The target is UPF0339 protein PM0519 from Pasteurella multocida.

Target sequence: MALGWYELKLAKDGQFMFNLKAANSQVILTSELYRSRSAAENGIASVQKNGLDEKNFEVRVAKNDKPYFVLKAKNHQEIGRSQYYSSSVSAKKGIVSVTKNAASTVIKDLTNEA

Starting antibody Fv, with heavy (HC) and light (LC) chains each numbered sequentially: VH: EVQLVQSGAEVKKPGESLKISCKGSGYTFTTYKIGWVRQMPGKGLEWMGDINPKTSKAYYSEKFKVQVTISADKSISTAYLQWSSLKASDTAMYYCARLDYREGNYYDYWGQGTLVTVSS VL: DIVMTQTPLSLSVTPGQPASISCRSSQSLLTEDGRTFLHWYLQKPGQSPQLLIYEASKRFEGVPDRFSGSGSGTDFTLKISRVEAEDVGVYYCMQTVESPFTFGQGTKVEIK

Co-folded model of the target and the binder:
């Protein structure tokens, strides 16, 4: 129903990152670290495009045996990754959540709050 | 300073195995991918594949997918390209390069190259 | 696969004169966010490739300002405003929009 939003943030080391949140404020996708704001903003645009299609996601299993997923671009680069889930079924439901929220144009800039 | 240092030239026979290396220094190794590029004698550049050292996930050009294995050991900041059974057609120069995939998706620094010669 | 076609394949230039190299892709290299993942490399004789231009027009650190890149979509140009002896080598364009990444055939630049 309601779309989530993106949060653009500074990491501890001064690099940029973003989160995509669902309407319930759950973080459903976390970006890589970027050295510039513009690169992070381009990453958001990439999620808005690529995150609409389940074919662009890959479910993986971490060393702790928990599933998670990554979102990829056509050049196989990882744009973002999920939290760890308790099962592959839950991870796949998380993918569906990203496909429903990725189109959001709401970006909250949290980098100025330092 | 950013450097990629490759292992030395190799002279091998068909059917032998080989693993060549690419050691990165001067930067945080796990924040960039390492790609491998082949240059056959007198020819242009061919992208073979790359690896994310943080995740160990490798991607291959279909041409090379079954011919080589790309791997990395992040504890020693090193990427590898290996063959289980070399052919004479594998004679080429092999370069590793660092991929800035987050900031513009380009290879910014390259290793010096490893010449592999395979002859009977 | 995206095919990258360079012209000319060979170029002989009088020192101090300009040079221009074209690169054409079989598909648009523009991403949805407005970036163009087309890059230019120089391989000097006996050396590794080195990055000159990234994202069609951005000069890599340490690259002299006599090198410039332009173009969009499928048609791109590398220009050298005044060719110097150290600019001799093979120039490659490369796309990184889509796997597999692909290079042009190369353009050999020589001083006459």
């Amino acid at each position: 129903m309601a779309l989530g939003w993106y949060e653009l943030k500074l990491a501890k080391d001064g690099q940029f990152m973003f989160n995509l949140k669902a309407a319930n404020s759950q973080v459903i996708l976390t970006s890589e670290l970027y050295r510039s704001r513009s690169a992070a903003e381009n990453g958001i645009a990439s999620v808005q495009k690529n995150g609409l299609d389940e074919k662009n996601f890959e479910v993986r299993v971490a060393k702790n045996d928990k599933p998670y997923f990554v979102l990829k671009a056509k050049n196989h680069q990882e744009i973002g990754r999920s939290q760890y889930y308790s099962s592959s079924v839950s991870a796949k439901k998380g993918i569906v959540s990203v496909t429903k929220n990725a189109a959001s144009t709401v970006i909250k800039d949290l980098t100025n709050e330092a | 300073e950013v450097q990629l240092v490759q292992s030395g030239a190799e002279v091998k026979k068909p059917g032998e195995s080989l693993k060549i290396s690419c050691k990165g220094s001067g930067y945080t190794f796990t924040t960039y991918k390492i790609g491998w590029v082949r240059q056959m004698p007198g020819k242009g550049l061919e992208w073979m594949g790359d690896i994310n050292p943080k995740t160990s996930k490798a991607y291959y050009s279909e041409k090379f997918k079954v011919q080589v294995t790309i791997s990395a050991d992040k504890s020693i900041s090193t990427a590898y390209l290996q063959w289980s059974s070399l052919k004479a057609s594998d004679t080429a120069m092999y370069y590793c390069a660092r991929l800035d995939y987050r900031e513009g998706n380009y290879y910014d620094y390259w290793g010096q190259g490893t010449l592999v010669t395979v002859s009977s | 696969d995206i095919v990258m076609t360079q012209t000319p394949l060979s170029l002989s230039v009088t020192p101090g004169q300009p040079a221009s190299i074209s690169c054409r892709s079989s598909q648009s290299l523009l991403t949805e966010d407005g970036r163009t993942f087309l890059h230019w490399y120089l391989q000097k004789p006996g050396q590794s490739p080195q990055l000159l231009i990234y994202e069609a027009s951005k000069r890599f650190e340490g690259v002299p300002d006599r090198f410039s890149g332009s173009g969009s979509g499928t048609d791109f140009t590398l220009k050298i405003s005044r060719v110097e002896a150290e600019d001799v080598g093979v120039y490659y364009c490369m796309q990184t929009v889509e796997s597999p990444f692909t290079f042009g055939q190369g353009t050999k630049v020589e001083i006459k």

All structures here are predictions, and every outcome is computed from those modelled interfaces rather than measured.

## Mutant 1: HC 105

Tyrosine in place of HC Asn105, in CDR-H3, ranks better than the starting design. The asparagine hydrogen-bonds to target Gln77 and rests against it, whereas the tyrosine gives up that bond and lies across both Asn75 and Gln77. The ring's broader coverage of this target loop probably explains the gain. Elsewhere, LC Glu98 meets target Lys74, while HC Lys33 and Tyr101 lose contacts with target Gln77. This mutant becomes the running best.

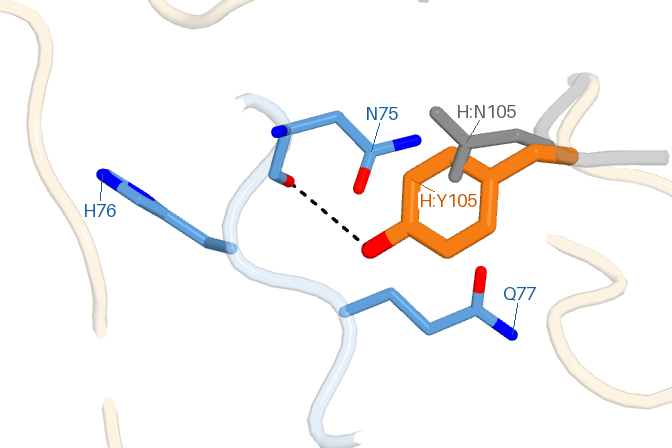
Tyrosine in place of HC Asn105, with the old side chain gray, the new one orange, and target Asn75, His76 and Gln77 blue. Here and below, any dashes link polar atoms that lie close in one sampled model; the text goes by what most predictions agree on, which may be fewer bonds.

## Mutant 2: HC 31, 55 and 101

With aspartate in place of HC Thr31, valine in place of HC Thr55 and arginine in place of HC Tyr101, the design ranks slightly better. In CDR-H3, Tyr101 leans on target Glu32 and makes a backbone hydrogen bond to target Gln77; the arginine instead forms a salt bridge with Glu32. In CDR-H1, Asp31 loses the threonine's backbone hydrogen bond to target Arg35, and in CDR-H2, Val55 begins to graze target Arg60, Tyr68 and Glu78. The charge pair is a plausible contributor, though its effect is not isolated. All three substitutions are carried forward.

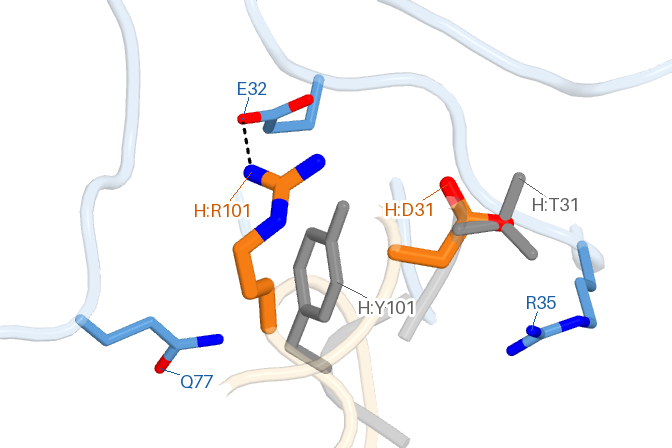
Arginine in place of HC Tyr101 and aspartate in place of HC Thr31, with target Glu32, Arg35 and Gln77.

## Mutant 3: HC 33, LC 32 and 37

Methionine in place of HC Lys33, aspartate in place of LC Glu32 and tyrosine in place of LC Phe37 leave the ranking essentially unchanged. In CDR-L1, the shorter acid keeps the glutamate's contact with target Lys49 and adds hydrogen bonds to Lys49 and Asn50. HC Met33 and LC Tyr37 only skim the target, like their predecessors. Gains may be offset by losses, such as the bond from HC Arg102 to the backbone of target Leu33. The running best stands.

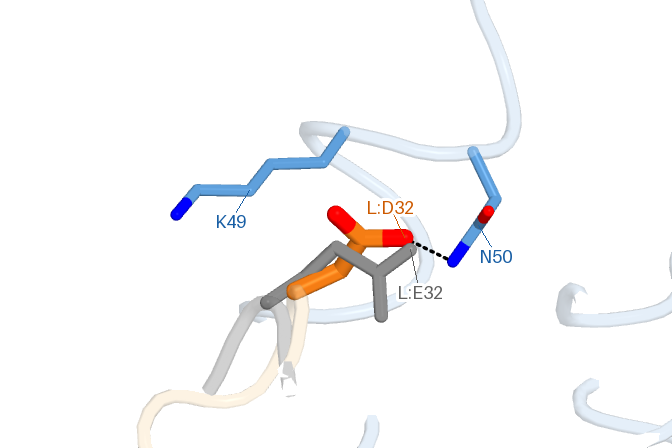
Aspartate in place of LC Glu32, beside target Lys49 and Asn50.

## Mutant 4: HC 104, LC 32 and 37

Valine in place of HC Gly104, again with aspartate in place of LC Glu32 and tyrosine in place of LC Phe37, ranks about level with the running best. Neither glycine nor valine at this CDR-H3 position engages the target consistently. LC Asp32 again bonds to target Asn50, but HC Arg102 and Tyr105 lose hydrogen bonds to target Gln15 and Gln77, respectively, which may cancel any benefit. Nothing is kept.

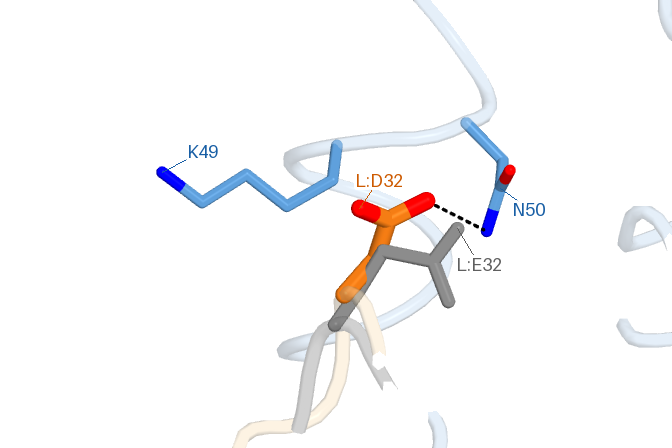
Aspartate in place of LC Glu32, with target Lys49 and Asn50.

## Mutant 5: HC 32 and 101, LC 98

Combining aspartate in place of HC Tyr32, threonine in place of HC Arg101 and asparagine in place of LC Glu98 gives a mutant that ranks worse. Asp32, in CDR-H1, gains a salt bridge to target Arg35, but that arginine now also lies near the positive HC Arg98. HC Thr101 cannot form the salt bridge to target Glu32, which passes to HC Arg102. Asn98, in CDR-L3, has little hold on target Lys74, and HC Lys57 loses its salt bridge to target Glu58. Together these costs seem to outweigh the new pairings, and the mutant is dropped.

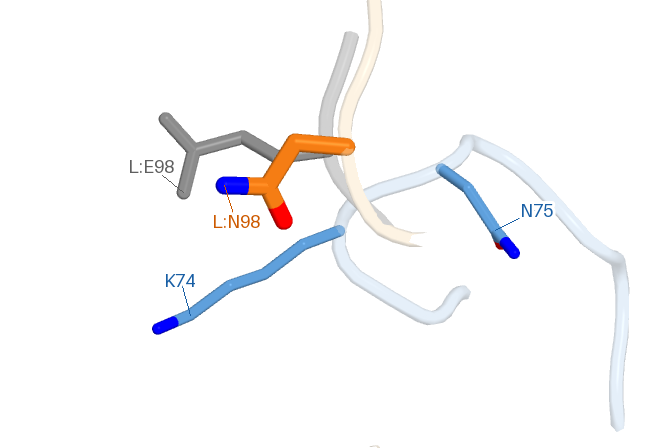
Asparagine in place of LC Glu98, near target Lys74 and Asn75.

## Mutant 6: HC 33, LC 31 and 32

Methionine in place of HC Lys33, serine in place of LC Thr31 and aspartate in place of LC Glu32 together rank better, making a new running best. LC Asp32 stays against target Lys49 and adds the hydrogen bond to Asn50. Met33, in CDR-H1, only brushes target His76, as the lysine does, and LC position 31 has no lasting contact before or after.

Mutant 3 shares the methionine and aspartate without improving, so either LC Ser31 helps indirectly, perhaps through the shape of CDR-L1, or LC Tyr37 holds that earlier mutant back. The contacts do not settle which.

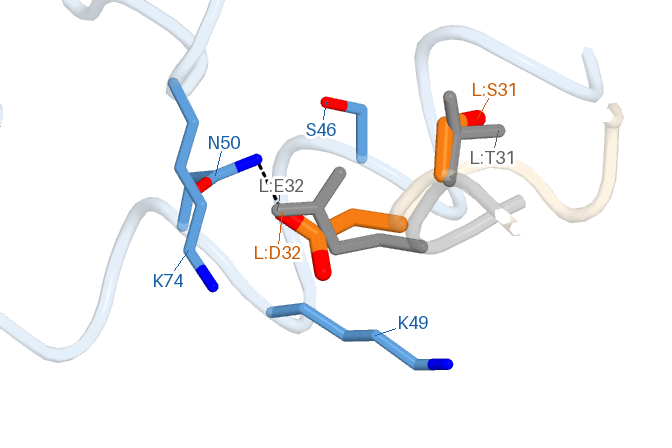
Aspartate in place of LC Glu32 and serine in place of LC Thr31, with target Ser46, Lys49, Asn50 and Lys74.

## Mutant 7: LC 32

Tyrosine in place of LC Asp32 makes no real difference to the ranking. The hydrogen bond to target Asn50 goes, and the ring lies against both Lys49 and Asn50. Packing apparently compensates for the polar contact, so a negative charge does not seem essential here. The running best keeps its aspartate.

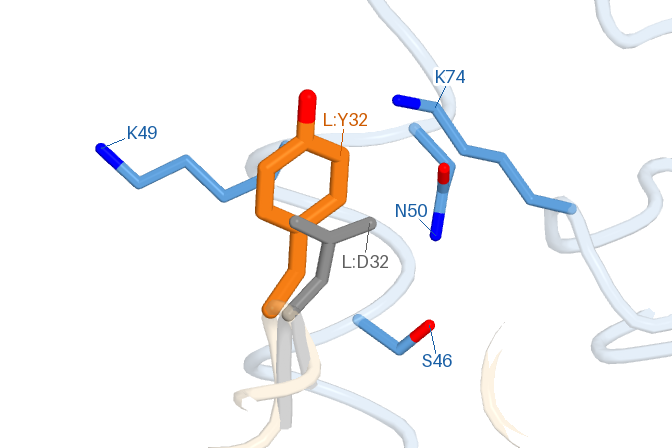
Tyrosine in place of LC Asp32, with target Ser46, Lys49, Asn50 and Lys74.

## Mutant 8: HC 102 and 103, LC 98

With tryptophan in place of HC Arg102, glutamine in place of HC Glu103 and histidine in place of LC Glu98, the design ranks far worse. The tryptophan still engages target Glu32 but lacks the arginine's hydrogen bonds to target Leu33 and Gln77. The glutamine touches target Arg35 but loses the glutamate's bond to that residue's backbone, along with the packing against Tyr34 and Ala39. Since LC His98 preserves the contact with target Lys74, the loosened grip of CDR-H3 is the likelier cause. None of these substitutions is retained.

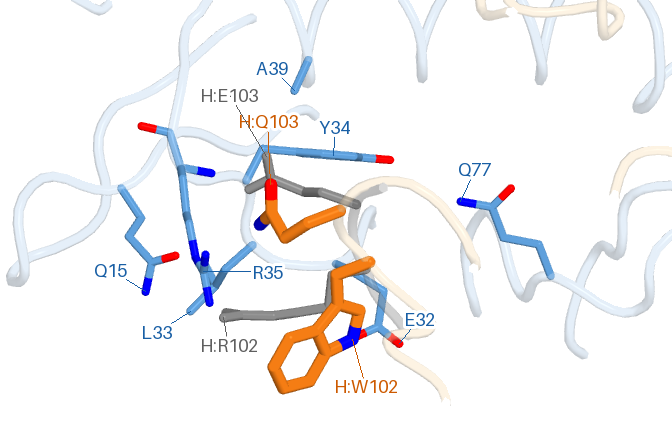
Tryptophan in place of HC Arg102 and glutamine in place of HC Glu103, with target residues including Glu32, Leu33, Tyr34, Arg35 and Ala39.

## Mutant 9: HC 101 and 105, LC 32

A mutant carrying phenylalanine in place of HC Arg101, aspartate in place of HC Tyr105 and lysine in place of LC Asp32 ranks far worse. The antibody cannot be placed reliably on the target, so its new contacts are unknown. The substitutions remove the salt bridge to target Glu32, strip the ring from target Asn75 to Gln77, and put a positive charge at the position facing target Lys49. Any of these could contribute. The running best is unchanged.

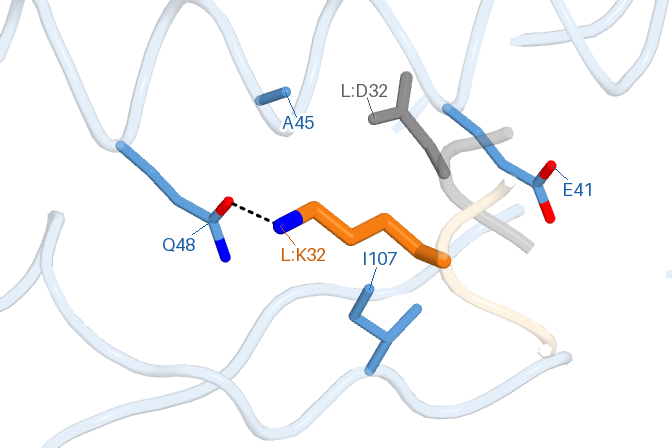
Lysine in place of LC Asp32, with the previous binder overlaid on the new pose and target Glu41, Ala45, Gln48 and Ile107 drawn.

## Mutant 10: HC 102, LC 29 and 99

Lysine in place of HC Arg102, valine in place of LC Leu29 and alanine in place of LC Ser99 rank worse as a set. The lysine reproduces the arginine's contacts and also reaches target Tyr34. Ala99, in CDR-L3, keeps the main-chain hydrogen bond to target Lys74 while its packing shifts from Asn75 to His76. LC position 29 makes no stable contact either way. The contacts offer no clear explanation for the decline, and the set is discarded.

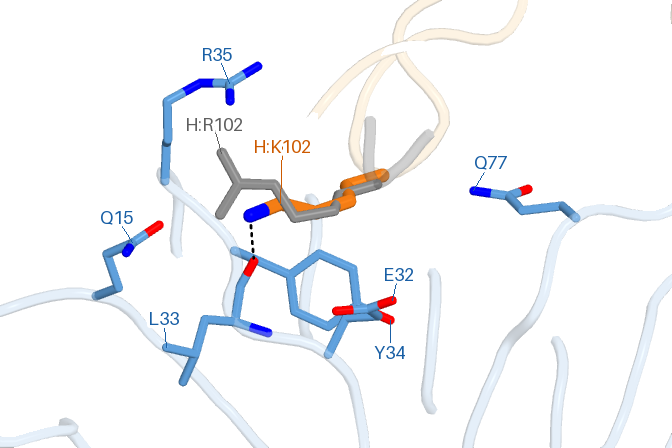
Lysine in place of HC Arg102, among target Gln15, Glu32, Leu33, Tyr34, Arg35 and Gln77.

## Mutant 11: HC 50

On its own, histidine in place of HC Asp50 ranks worse. Both residues at this CDR-H2 position hydrogen-bond to target His76, so a lost bond is not the reason. A compact carboxylate may simply partner that histidine better than a second, bulkier imidazole does. The aspartate stays.

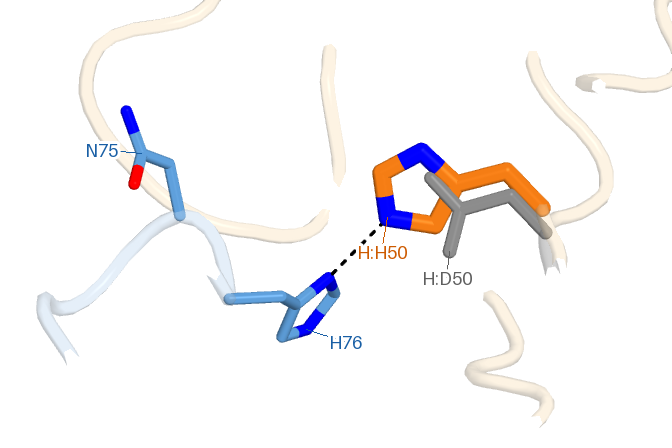
Histidine in place of HC Asp50, beside target Asn75 and His76.

## Mutant 12: HC 33, 57 and 102

Histidine in place of HC Met33, tyrosine in place of HC Lys57 and glutamine in place of HC Arg102 produce a far worse ranking. HC His33 loses even the methionine's light touch on target His76. Tyr57, in CDR-H2, trades the salt bridge with target Glu58 for a hydrogen bond and packing. HC Gln102 holds the backbone of target Leu33 and bonds to Gln15 and Arg35, but lets go of Glu32 and Gln77. Removing positive charges opposite target glutamates plausibly costs more than the new bonds return. This mutant is set aside.

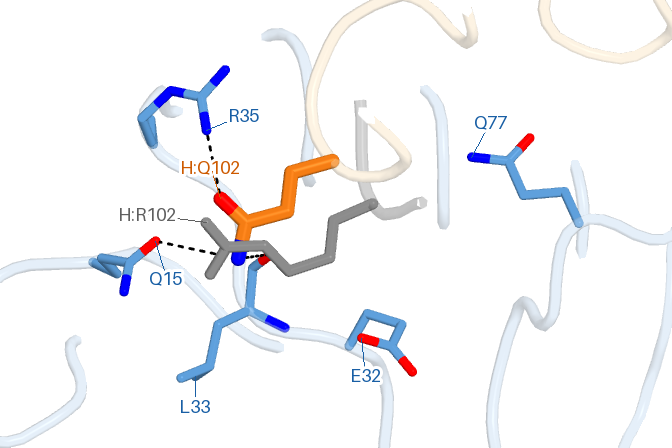
Glutamine in place of HC Arg102, with target Gln15, Glu32, Leu33, Arg35 and Gln77.

## Mutant 13: HC 52 and 102, LC 99

When aspartate in place of HC Asn52 joins lysine in place of HC Arg102 and alanine in place of LC Ser99, the design ranks far worse. Asn52, in CDR-H2, just reaches target Glu78, and the aspartate sets a negative charge beside that acid. LC Ala99 keeps its main-chain bond, but HC Lys102 now scarcely meets the target, HC Arg101 loses its salt bridge, and HC Glu103 releases the backbone of target Arg35. Mutant 10 shares the lysine and alanine and suffers less, which suggests that repulsion from Glu78 adds to the damage. The running best holds.

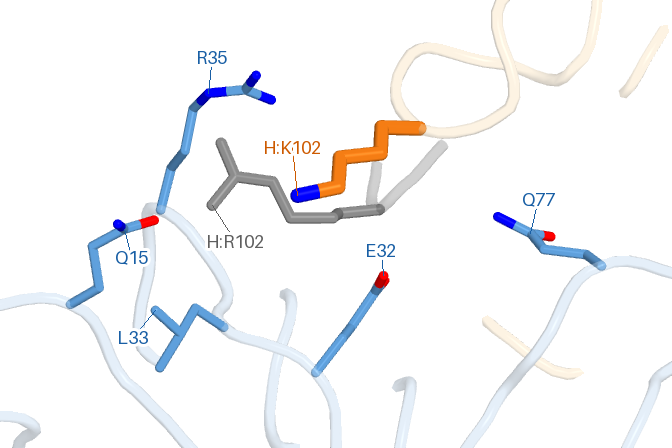
Lysine in place of HC Arg102, with target Gln15, Glu32, Leu33, Arg35 and Gln77.

## Mutant 14: LC 37

Valine in place of LC Phe37 ranks worse. The phenylalanine, in CDR-L1, only grazes target Asn75, and the valine has no dependable contact. So small a loss hardly explains the result. The ring may support neighbouring loops, which would fit the apparent tolerance of tyrosine in mutants 3 and 4. Phenylalanine is retained.

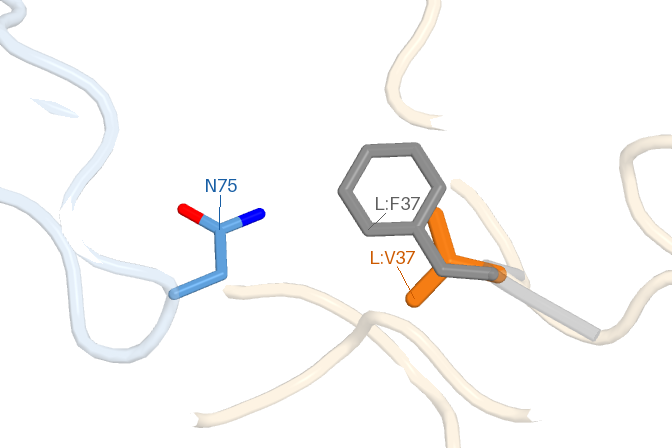
Valine in place of LC Phe37, with target Asn75.

## The final design

Mutant 6 is the best overall. It ranks far better than the start, and its interface is predicted with moderate confidence. It carries HC Asp31, Met33, Val55, Arg101 and Tyr105, with LC Ser31 and Asp32.

Final sequence: VH: EVQLVQSGAEVKKPGESLKISCKGSGYTFTDYMIGWVRQMPGKGLEWMGDINPKVSKAYYSEKFKVQVTISADKSISTAYLQWSSLKASDTAMYYCARLDRREGYYYDYWGQGTLVTVSS VL: DIVMTQTPLSLSVTPGQPASISCRSSQSLLSDDGRTFLHWYLQKPGQSPQLLIYEASKRFEGVPDRFSGSGSGTDFTLKISRVEAEDVGVYYCMQTVESPFTFGQGTKVEIK

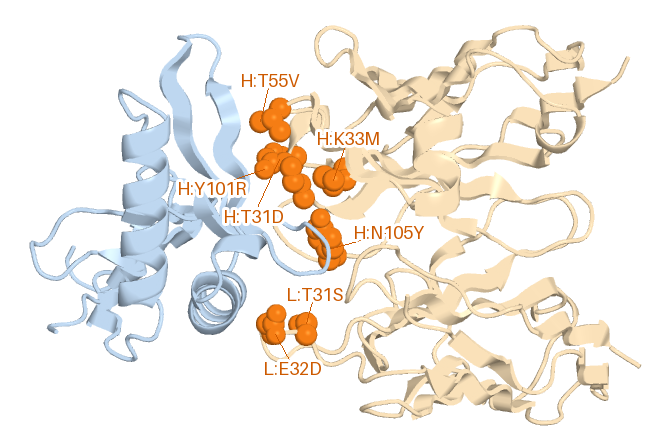
The whole final complex, with the target pale blue, the binder pale orange and side chains that differ from the start as orange spheres.

## What the predictions favor

The predictions favor a binder that covers the target loop from Lys74 to Gln77. Tyrosine at HC 105 is the one improvement traced to a single substitution, and aspartate is preferred to histidine at HC 50. LC Thr96, Glu98, Ser99 and Phe101 line the same loop, with an aromatic ring favored nearby at LC 37.

Along target Glu32 to Arg35, the preferred CDR-H3 has arginines at HC 101 and 102 and glutamate at HC 103, combining charge pairing with bonds to the target backbone. HC Lys57 supplies a positive partner for target Glu58. Opposite target Lys49 and Asn50, LC 32 is more permissive, accepting aspartate or tyrosine.

The changes to avoid are replacing HC Arg102 (even with lysine), neutralizing HC Lys57, Arg101 or Glu103, and placing like charges beside target Glu78 or Lys49. These warnings come from combined substitutions, so each is less certain than the preferences for HC Tyr105, HC Asp50 and LC Phe37.